Engineer: The target is immunity protein Imm1 from Actinomycetota.

Target sequence: MRYTLHWGRDNARRIATVAELDGLLSFLTTVRGRDGAPHGVDLLPAGATEGGLQLGLGHPQRAFAIWLDGAAGAGRGSYGIDDDLEAWPEPIGFDCGIEVVDFKPAWTRVTPEQAIRAATEYMVTGAKPTCLRFDANV

Starting minibinder sequence: MLSEEEILKILEEEKEALKKEYGSEDYEAEIVPVPAYDPATGREGTGYILRHRTEDGIWELVPLLNLKDLLRFR

Modelled complex:
């Protein structure tokens, strides 16, 4: 299955293999967007305009992973949660393309490694990752 | 770690090679410096992206190997 990763102002990359995904996500973990903020990125099947998995990468300890309902698209998503991680003590800003969005402490309850693992599982299976619990009521 | 001059030379050579391959005055490609931050060390720096305009009007990252070589930290 082929995917596209989107980030920043109009950047994209078609992704066909896990190695390509890992390399690009590692690179995006180190580059910054507007105001020096870490990136929010969207991983979608090639040609799709809704659904998919969103990730926040670049903070040294915390990330986000958001599963979007493919049928509804905008406005409905669930956050990946590691129940063993407490809420981060402050918001973390991620550049989500148009603006930096402050993600509340409860929204960044996964590590970067967990977010990347979720993205890898999504690419391999085409389905909602099972390696994280997703909670729509955070 | 490559110097900025070495990185830009690599990216300019690749851009010129792609331009010749396309053979079109409509081919658009650009090298974009972006801020970088290494989460492991806390160092700030610059990353470099080569992207081109696709027929669909999207900017795609040119598939370069060794993306790590396109980062410089202070």
């Amino acid at each position: 299955m082929r995917y596209t990763l989107h980030w920043g102002r109009d950047n994209a990359r078609r992704i066909a293999t896990v190695a390509e995904l890992d390399g690009l996500l590692s690179f995006l973990t180190t580059v910054r967007g507007r105001d020096g903020a870490p990136h929010g990125v969207d991983l979608l099947p090639a040609g799709a305009t809704e659904g998919g998995l969103q990730l926040g990468l670049g903070h040294p300890q915390r990330a986000f992973a958001i599963w979007l309902d493919g049928a509804a698209g905008a406005g409905r998503g669930s956050y990946g949660i590691d129940d063993d991680l407490e809420a981060w003590p402050e918001p973390i800003g991620f550049d989500c393309g148009i603006e930096v969005v402050d993600f509340k402490p409860a929204w960044t309850r996964v590590t970067p490694e967990q977010a990347i693992r979720a993205a890898t599982e999504y690419m391999v299976t085409g389905a909602k990752p099972t390696c994280l619990r997703f909670d729509a009521n955070v | 770690m490559l110097s900025e001059e070495e990185i830009l030379k690599i990216l300019e050579e690749e851009k010129e090679a792609l331009k010749k391959e396309y053979g079109s005055e409509d081919y658009e490609a650009e090298i974009v410096p972006v801020p970088a931050y290494d989460p492991a060390t806390g160092r700030e720096g610059t990353g470099y992206i080569l992207r081109h305009r696709t027929e669909d009007g999207i900017w795609e990252l040119v598939p370069l190997l060794n993306l790590k070589d396109l980062l410089r930290f202070r």

Analyst: All structures and binding outcomes here are computed predictions, not measurements.

Engineer: What does Arg43→Lys do in the binder?

Analyst: It is predicted to be tolerated, and the starting sequence remains the working design. Neither side chain makes a lasting target contact from this spot in the binder's second strand, which probably explains why exchanging positive residues matters little.

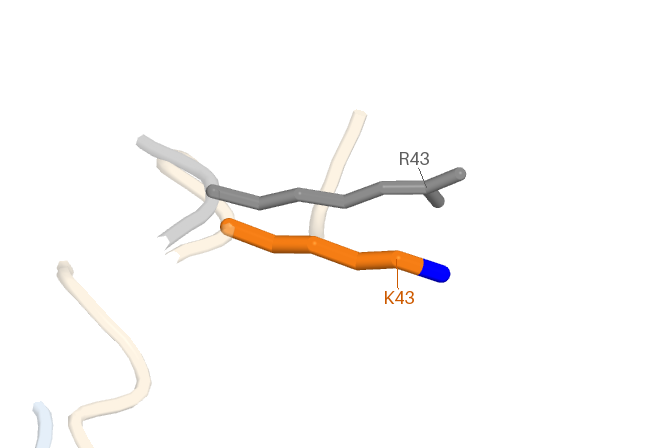
Binder Arg43→Lys, with the old side chain gray and the new one orange; target residues, otherwise blue, are too distant to appear. Each close-up shows one of several predicted models, with close polar atoms joined by dashes; the text follows the consensus of the predictions, so the two can differ.

Engineer: And Ile49→Phe, in the same strand?

Analyst: That variant comes out far ahead in the prediction and becomes the working design. Isoleucine rests against Phe27 on a target helix. Phenylalanine keeps that contact and also reaches target Asn11, on a strand, so the larger ring seems to fill the space between them better.

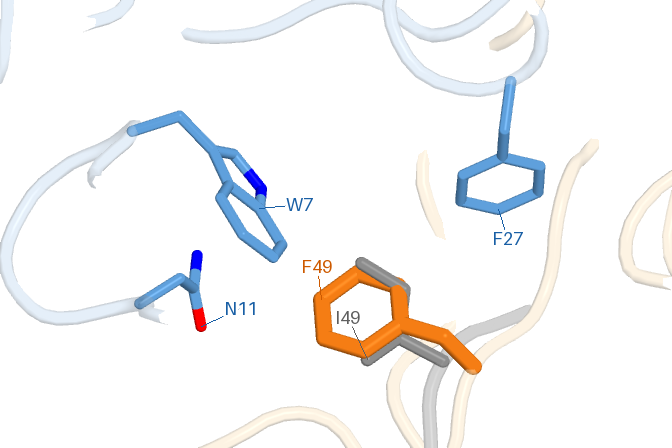
Binder Ile49→Phe with target Trp7, Asn11 and Phe27.

Engineer: What about Phe73→Ser, in the binder's fourth strand?

Analyst: By the model, it is much less likely to bind, so Phe73 stays. The ring only grazes target Thr30, yet the serine variant cannot be placed reliably. So light a contact does not explain the result; perhaps the ring supports the binder's own fold.

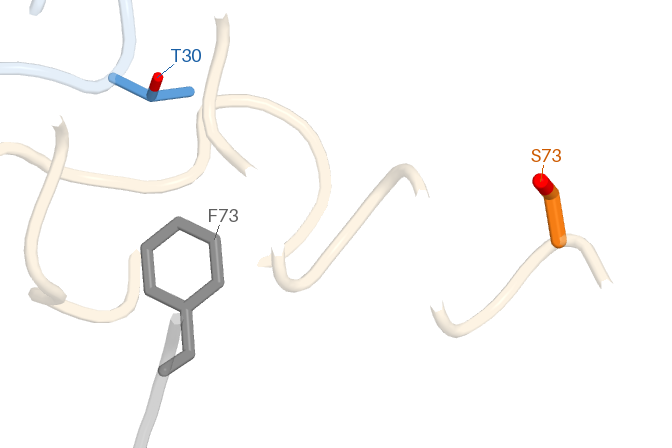
Binder Phe73→Ser laid onto the earlier design's pose, beside target Thr30.

Engineer: Suppose the binder takes Ala36→Gln, Glu60→Asp and Leu61→Ala together.

Analyst: The combination is predicted to be severely damaging and is dropped. In the working design, Ala36 touches target Val31, Glu60 forms a salt bridge with target Arg14, and Leu61 lies against target Trp7 and Arg13 while pairing backbones with target Ala12. The variant has no dependable bound arrangement. Crowding at 36, shorter reach at 60 or lost hydrophobic bulk at 61 could each contribute.

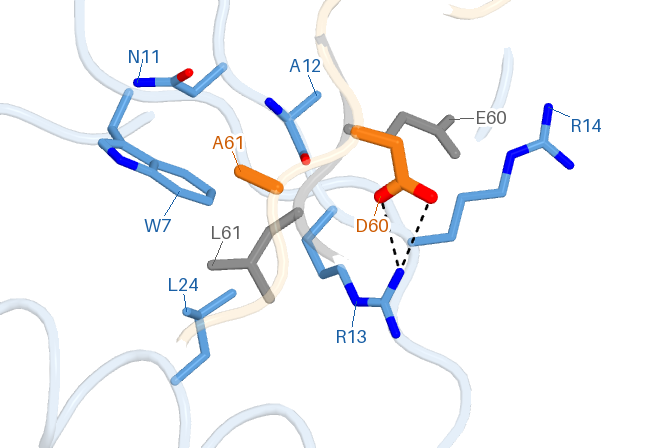
Binder Leu61→Ala and Glu60→Asp, with target residues including Trp7, Ala12, Arg13 and Arg14.

Engineer: How does Leu61→Met fare alone?

Analyst: It comes out far ahead in the prediction and joins the working design. From the binder's third strand, methionine keeps leucine's contacts and extends to Leu24 and Phe27 on the target helix. Its longer, flexible chain probably fits this hydrophobic patch better. Binder Phe49 also gains contact with target Trp7, although binder Trp59 loses a backbone hydrogen bond to target Asp10.

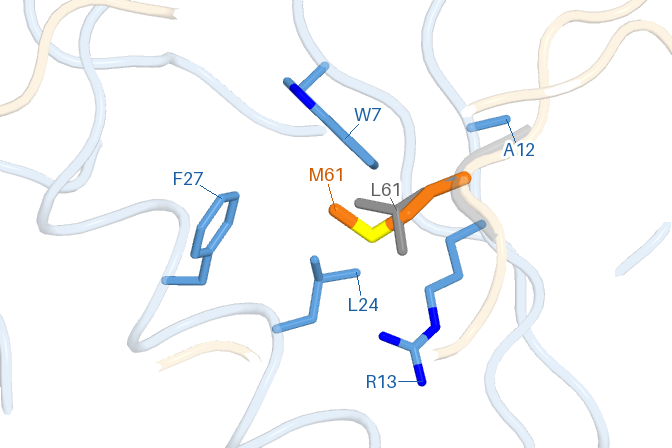
Binder Leu61→Met among target Trp7, Ala12, Arg13, Leu24 and Phe27.

Engineer: What happens with Met61→Ile, Leu65→Lys and Arg72→Val?

Analyst: This binder is far less likely to bind, by the model, and is set aside. Its position on the target is too uncertain to assign contacts. Binder Leu65 and Arg72 have no regular target partners, so replacing Met61 with shorter, branched isoleucine is a plausible cause, though the other substitutions might disturb the fold.

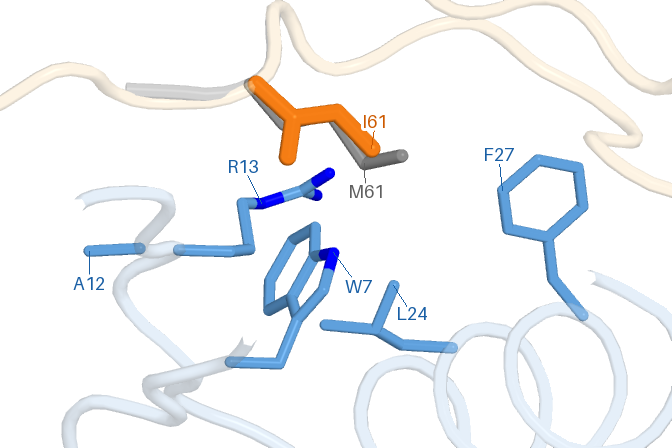
Binder Met61→Ile with target Trp7, Ala12, Arg13, Leu24 and Phe27.

Engineer: And Pro33→Ser, Tyr37→Asp and Arg74→Asp in the binder?

Analyst: Together they are predicted to be advantageous, and all enter the working design. Positions 33 and 74 make no consistent target contact before or after. In the first strand, Asp37 retains tyrosine's backbone pairing with target Thr30 and its contact with target Arg32, adding a hydrogen bond from its backbone to that arginine. Binder Trp59 regains its bond to target Asp10, while binder Arg51 loses a salt bridge to the same residue. Negative charge near target Arg32 may help, but no single substitution can be credited.

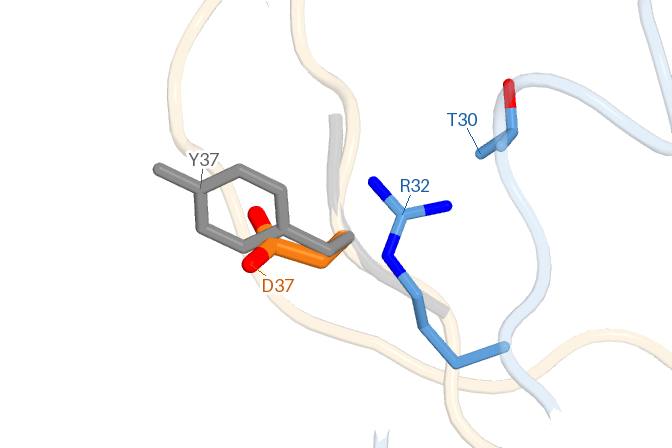
Binder Tyr37→Asp beside target Thr30 and Arg32.

Engineer: What does Leu70→Pro do in a binder loop?

Analyst: It falls behind in the prediction, so leucine remains. Proline sits more closely against target Phe27, which leucine only brushes, and binder Asp37 gains a salt bridge with target Arg32. However, binder Leu67 loses hold of target Leu24 and Phe27. Proline's constrained backbone may reshape the loop at the expense of that hydrophobic packing.

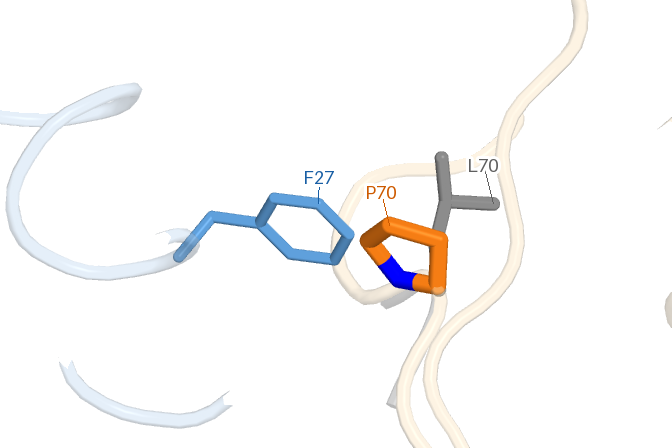
Binder Leu70→Pro next to target Phe27.

Engineer: How about binder Glu60→Tyr?

Analyst: It comes out level in the prediction, and the working design keeps glutamate. The salt bridge to target Arg14 gives way to tyrosine lying against target Ala12 and Arg14. The new packing appears to offset the lost charge pairing.

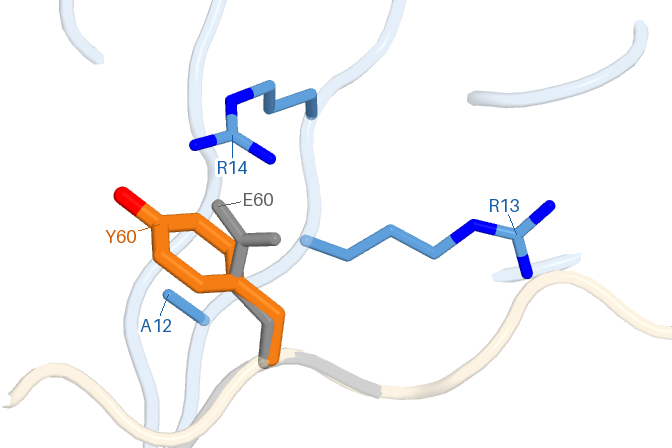
Binder Glu60→Tyr with target Ala12, Arg13 and Arg14.

Engineer: What if the binder now takes Met61→Leu?

Analyst: The model makes it less likely to bind, so methionine stays. Leucine preserves the contacts with target Trp7, Ala12 and Arg13 but misses target Leu24 and Phe27, and binder Phe49 loses target Trp7. This supports the idea that methionine's value lies in spanning the target's strand and helix.

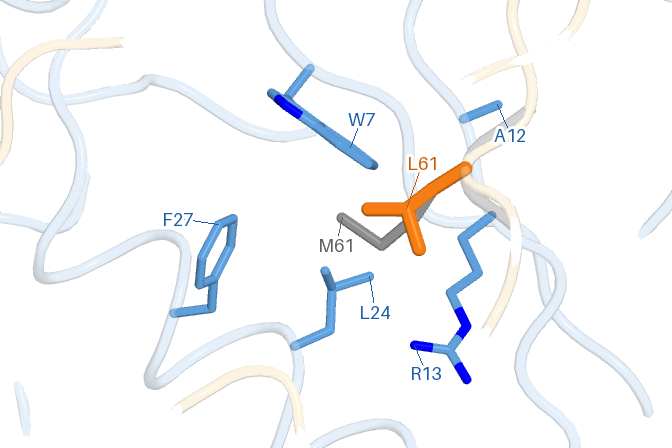
Binder Met61→Leu among target Trp7, Ala12, Arg13, Leu24 and Phe27.

Engineer: And Pro35→Thr, in the binder's first strand?

Analyst: That is predicted to be highly damaging and is not kept. Pro35 shares a backbone hydrogen bond with target Arg32, whereas the variant finds no convincing placement. Threonine could in principle make the same bond, so proline's rigidity may be what holds the backbone ready for it.

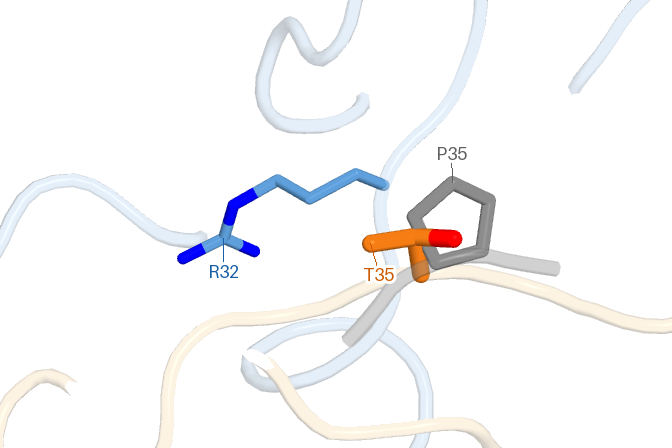
Binder Pro35→Thr overlaid on the earlier design's pose, near target Arg32.

Engineer: What about its neighbour, Val34→Trp?

Analyst: The variant comes out far behind in the prediction, leaving valine in place. Valine contacts target Val31; tryptophan also reaches target Trp7, Arg32, Gly33 and His39. Binder Arg51 recovers its salt bridge with target Asp10, while binder Phe49 loses target Asn11. These contacts do not readily explain so large a setback, though the bulky ring may strain the surrounding fit.

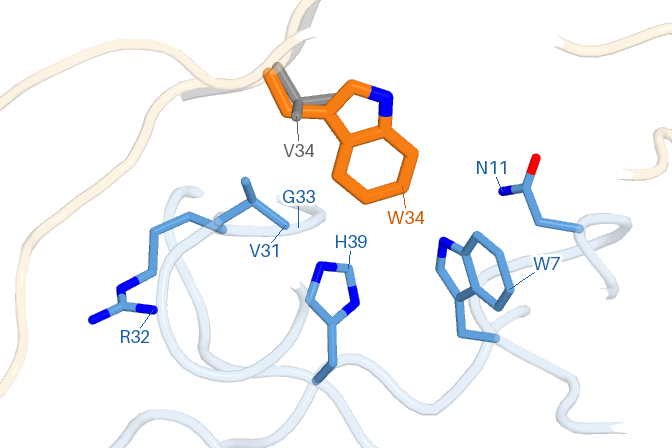
Binder Val34→Trp with target Trp7, Asn11, Val31, Arg32, Gly33 and His39.

Engineer: How does Ile58→Lys fare in the binder's third strand?

Analyst: It is about as likely to bind, by the model, and is not adopted. Isoleucine skims target Asp10 and Ala12, and lysine skims only Asp10. No salt bridge appears, so the added charge seems to contribute little.

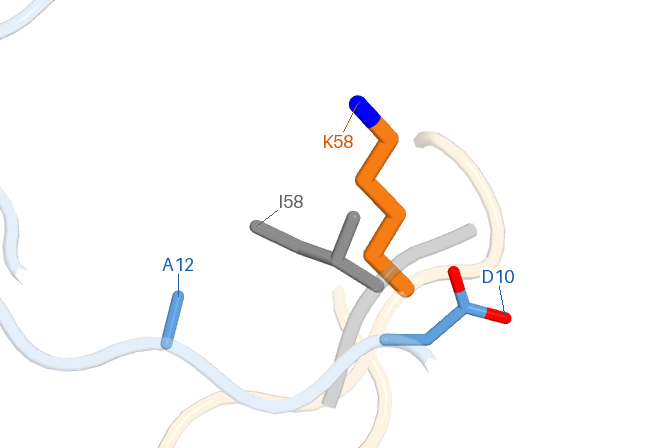
Binder Ile58→Lys beside target Asp10 and Ala12.

Engineer: And Ile58→Val?

Analyst: Valine is predicted to be tolerated, with the working design unchanged. It retains just a faint contact with target Ala12. Alongside the lysine result, this suggests a peripheral position with loose requirements.

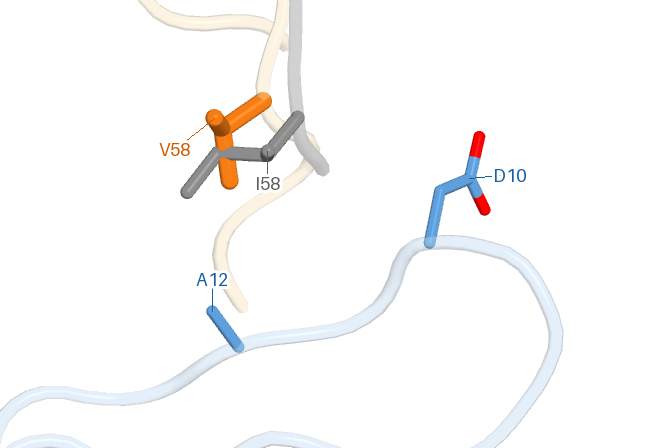
Binder Ile58→Val beside target Asp10 and Ala12.

Engineer: What does binder Asp37→Trp do?

Analyst: It draws level in the prediction, so Asp37 stays. Tryptophan keeps the backbone hydrogen bonds to target Thr30 and Arg32, still lies against that arginine, and adds target Pro60. Binder Pro35 also settles against target Arg32, and binder Arg51 forms a salt bridge with target Asp10. Since such different side chains fare alike, the backbone at 37 probably matters more than charge.

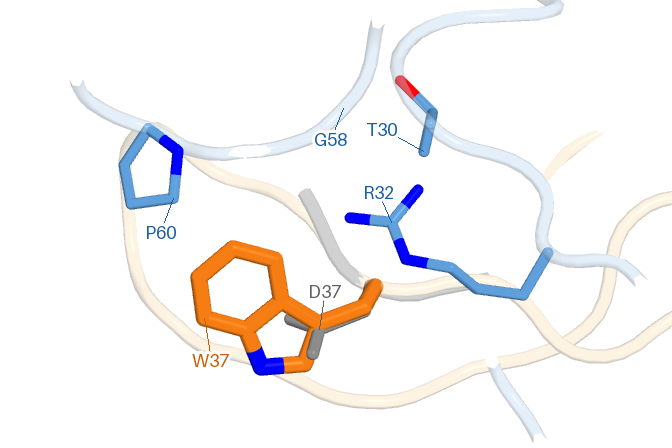
Binder Asp37→Trp with target Thr30, Arg32, Gly58 and Pro60.

Engineer: And Asp37→Trp combined with Pro39→Asn and Leu67→Arg?

Analyst: That set is predicted to be damaging and is discarded. Trp37 still pairs with target Thr30 and touches target Arg32, but lacks the hydrogen bond to it. Loop residue Pro39 contacts target Thr29, Gly58 and Pro60; asparagine keeps Pro60 and hydrogen-bonds to the Gly58 backbone. Arginine at 67 gives up leucine's packing against target Leu24 and Phe27. Binder Pro35 and Arg51 gain the same contacts as with Trp37 alone. Because that substitution is tolerated by itself, suspicion falls on 39 or 67, where a charge would suit the hydrophobic patch poorly.

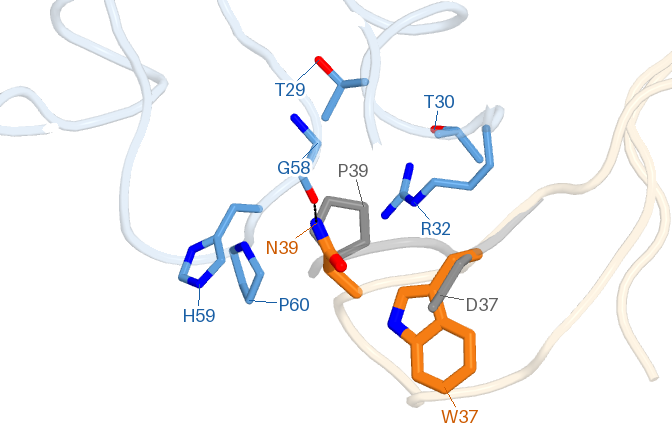
Binder Pro39→Asn and Asp37→Trp, with target residues including Thr29, Thr30, Arg32, Gly58 and Pro60.

Engineer: Which design is best overall?

Analyst: The working design carrying Pro33→Ser, Tyr37→Asp, Ile49→Phe, Leu61→Met and Arg74→Asp. It comes out far ahead of the start in the prediction, with a confidently modelled interface.

Final sequence: MLSEEEILKILEEEKEALKKEYGSEDYEAEIVSVPADDPATGREGTGYFLRHRTEDGIWEMVPLLNLKDLLRFD

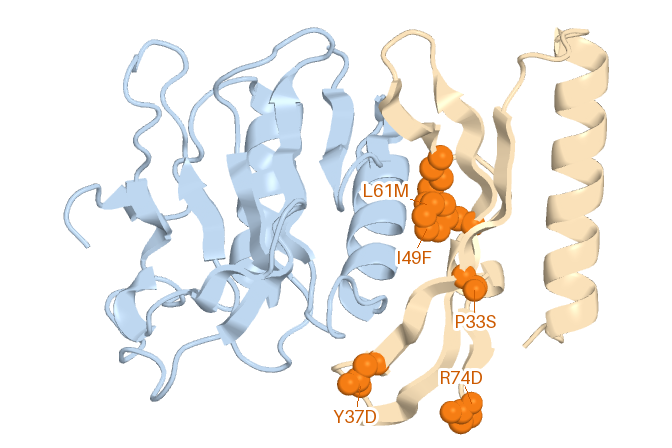
The whole final complex, with the target pale blue, the binder pale orange and side chains that differ from the start as orange spheres.

Engineer: What does this target want from a binder?

Analyst: The predictions favor hydrophobic coverage of target Trp7, Leu24 and Phe27, supplied by an aromatic ring at binder position 49, a long, flexible methionine at 61 and probably leucine at 67. They also favor backbone pairing on either side: binder Trp59 and Met61 with target Asp10 and Ala12, and binder Pro35 and residue 37 with target Arg32 and Thr30. Binder positions 37, 43, 58 and 60 accept some variety.

They favor keeping compact Val34, rigid Pro35 and bulky Phe73 in the binder, and avoiding proline at 70 or a shorter side chain at 61. Extra contacts alone are no guarantee of better predicted binding, particularly when they displace existing packing.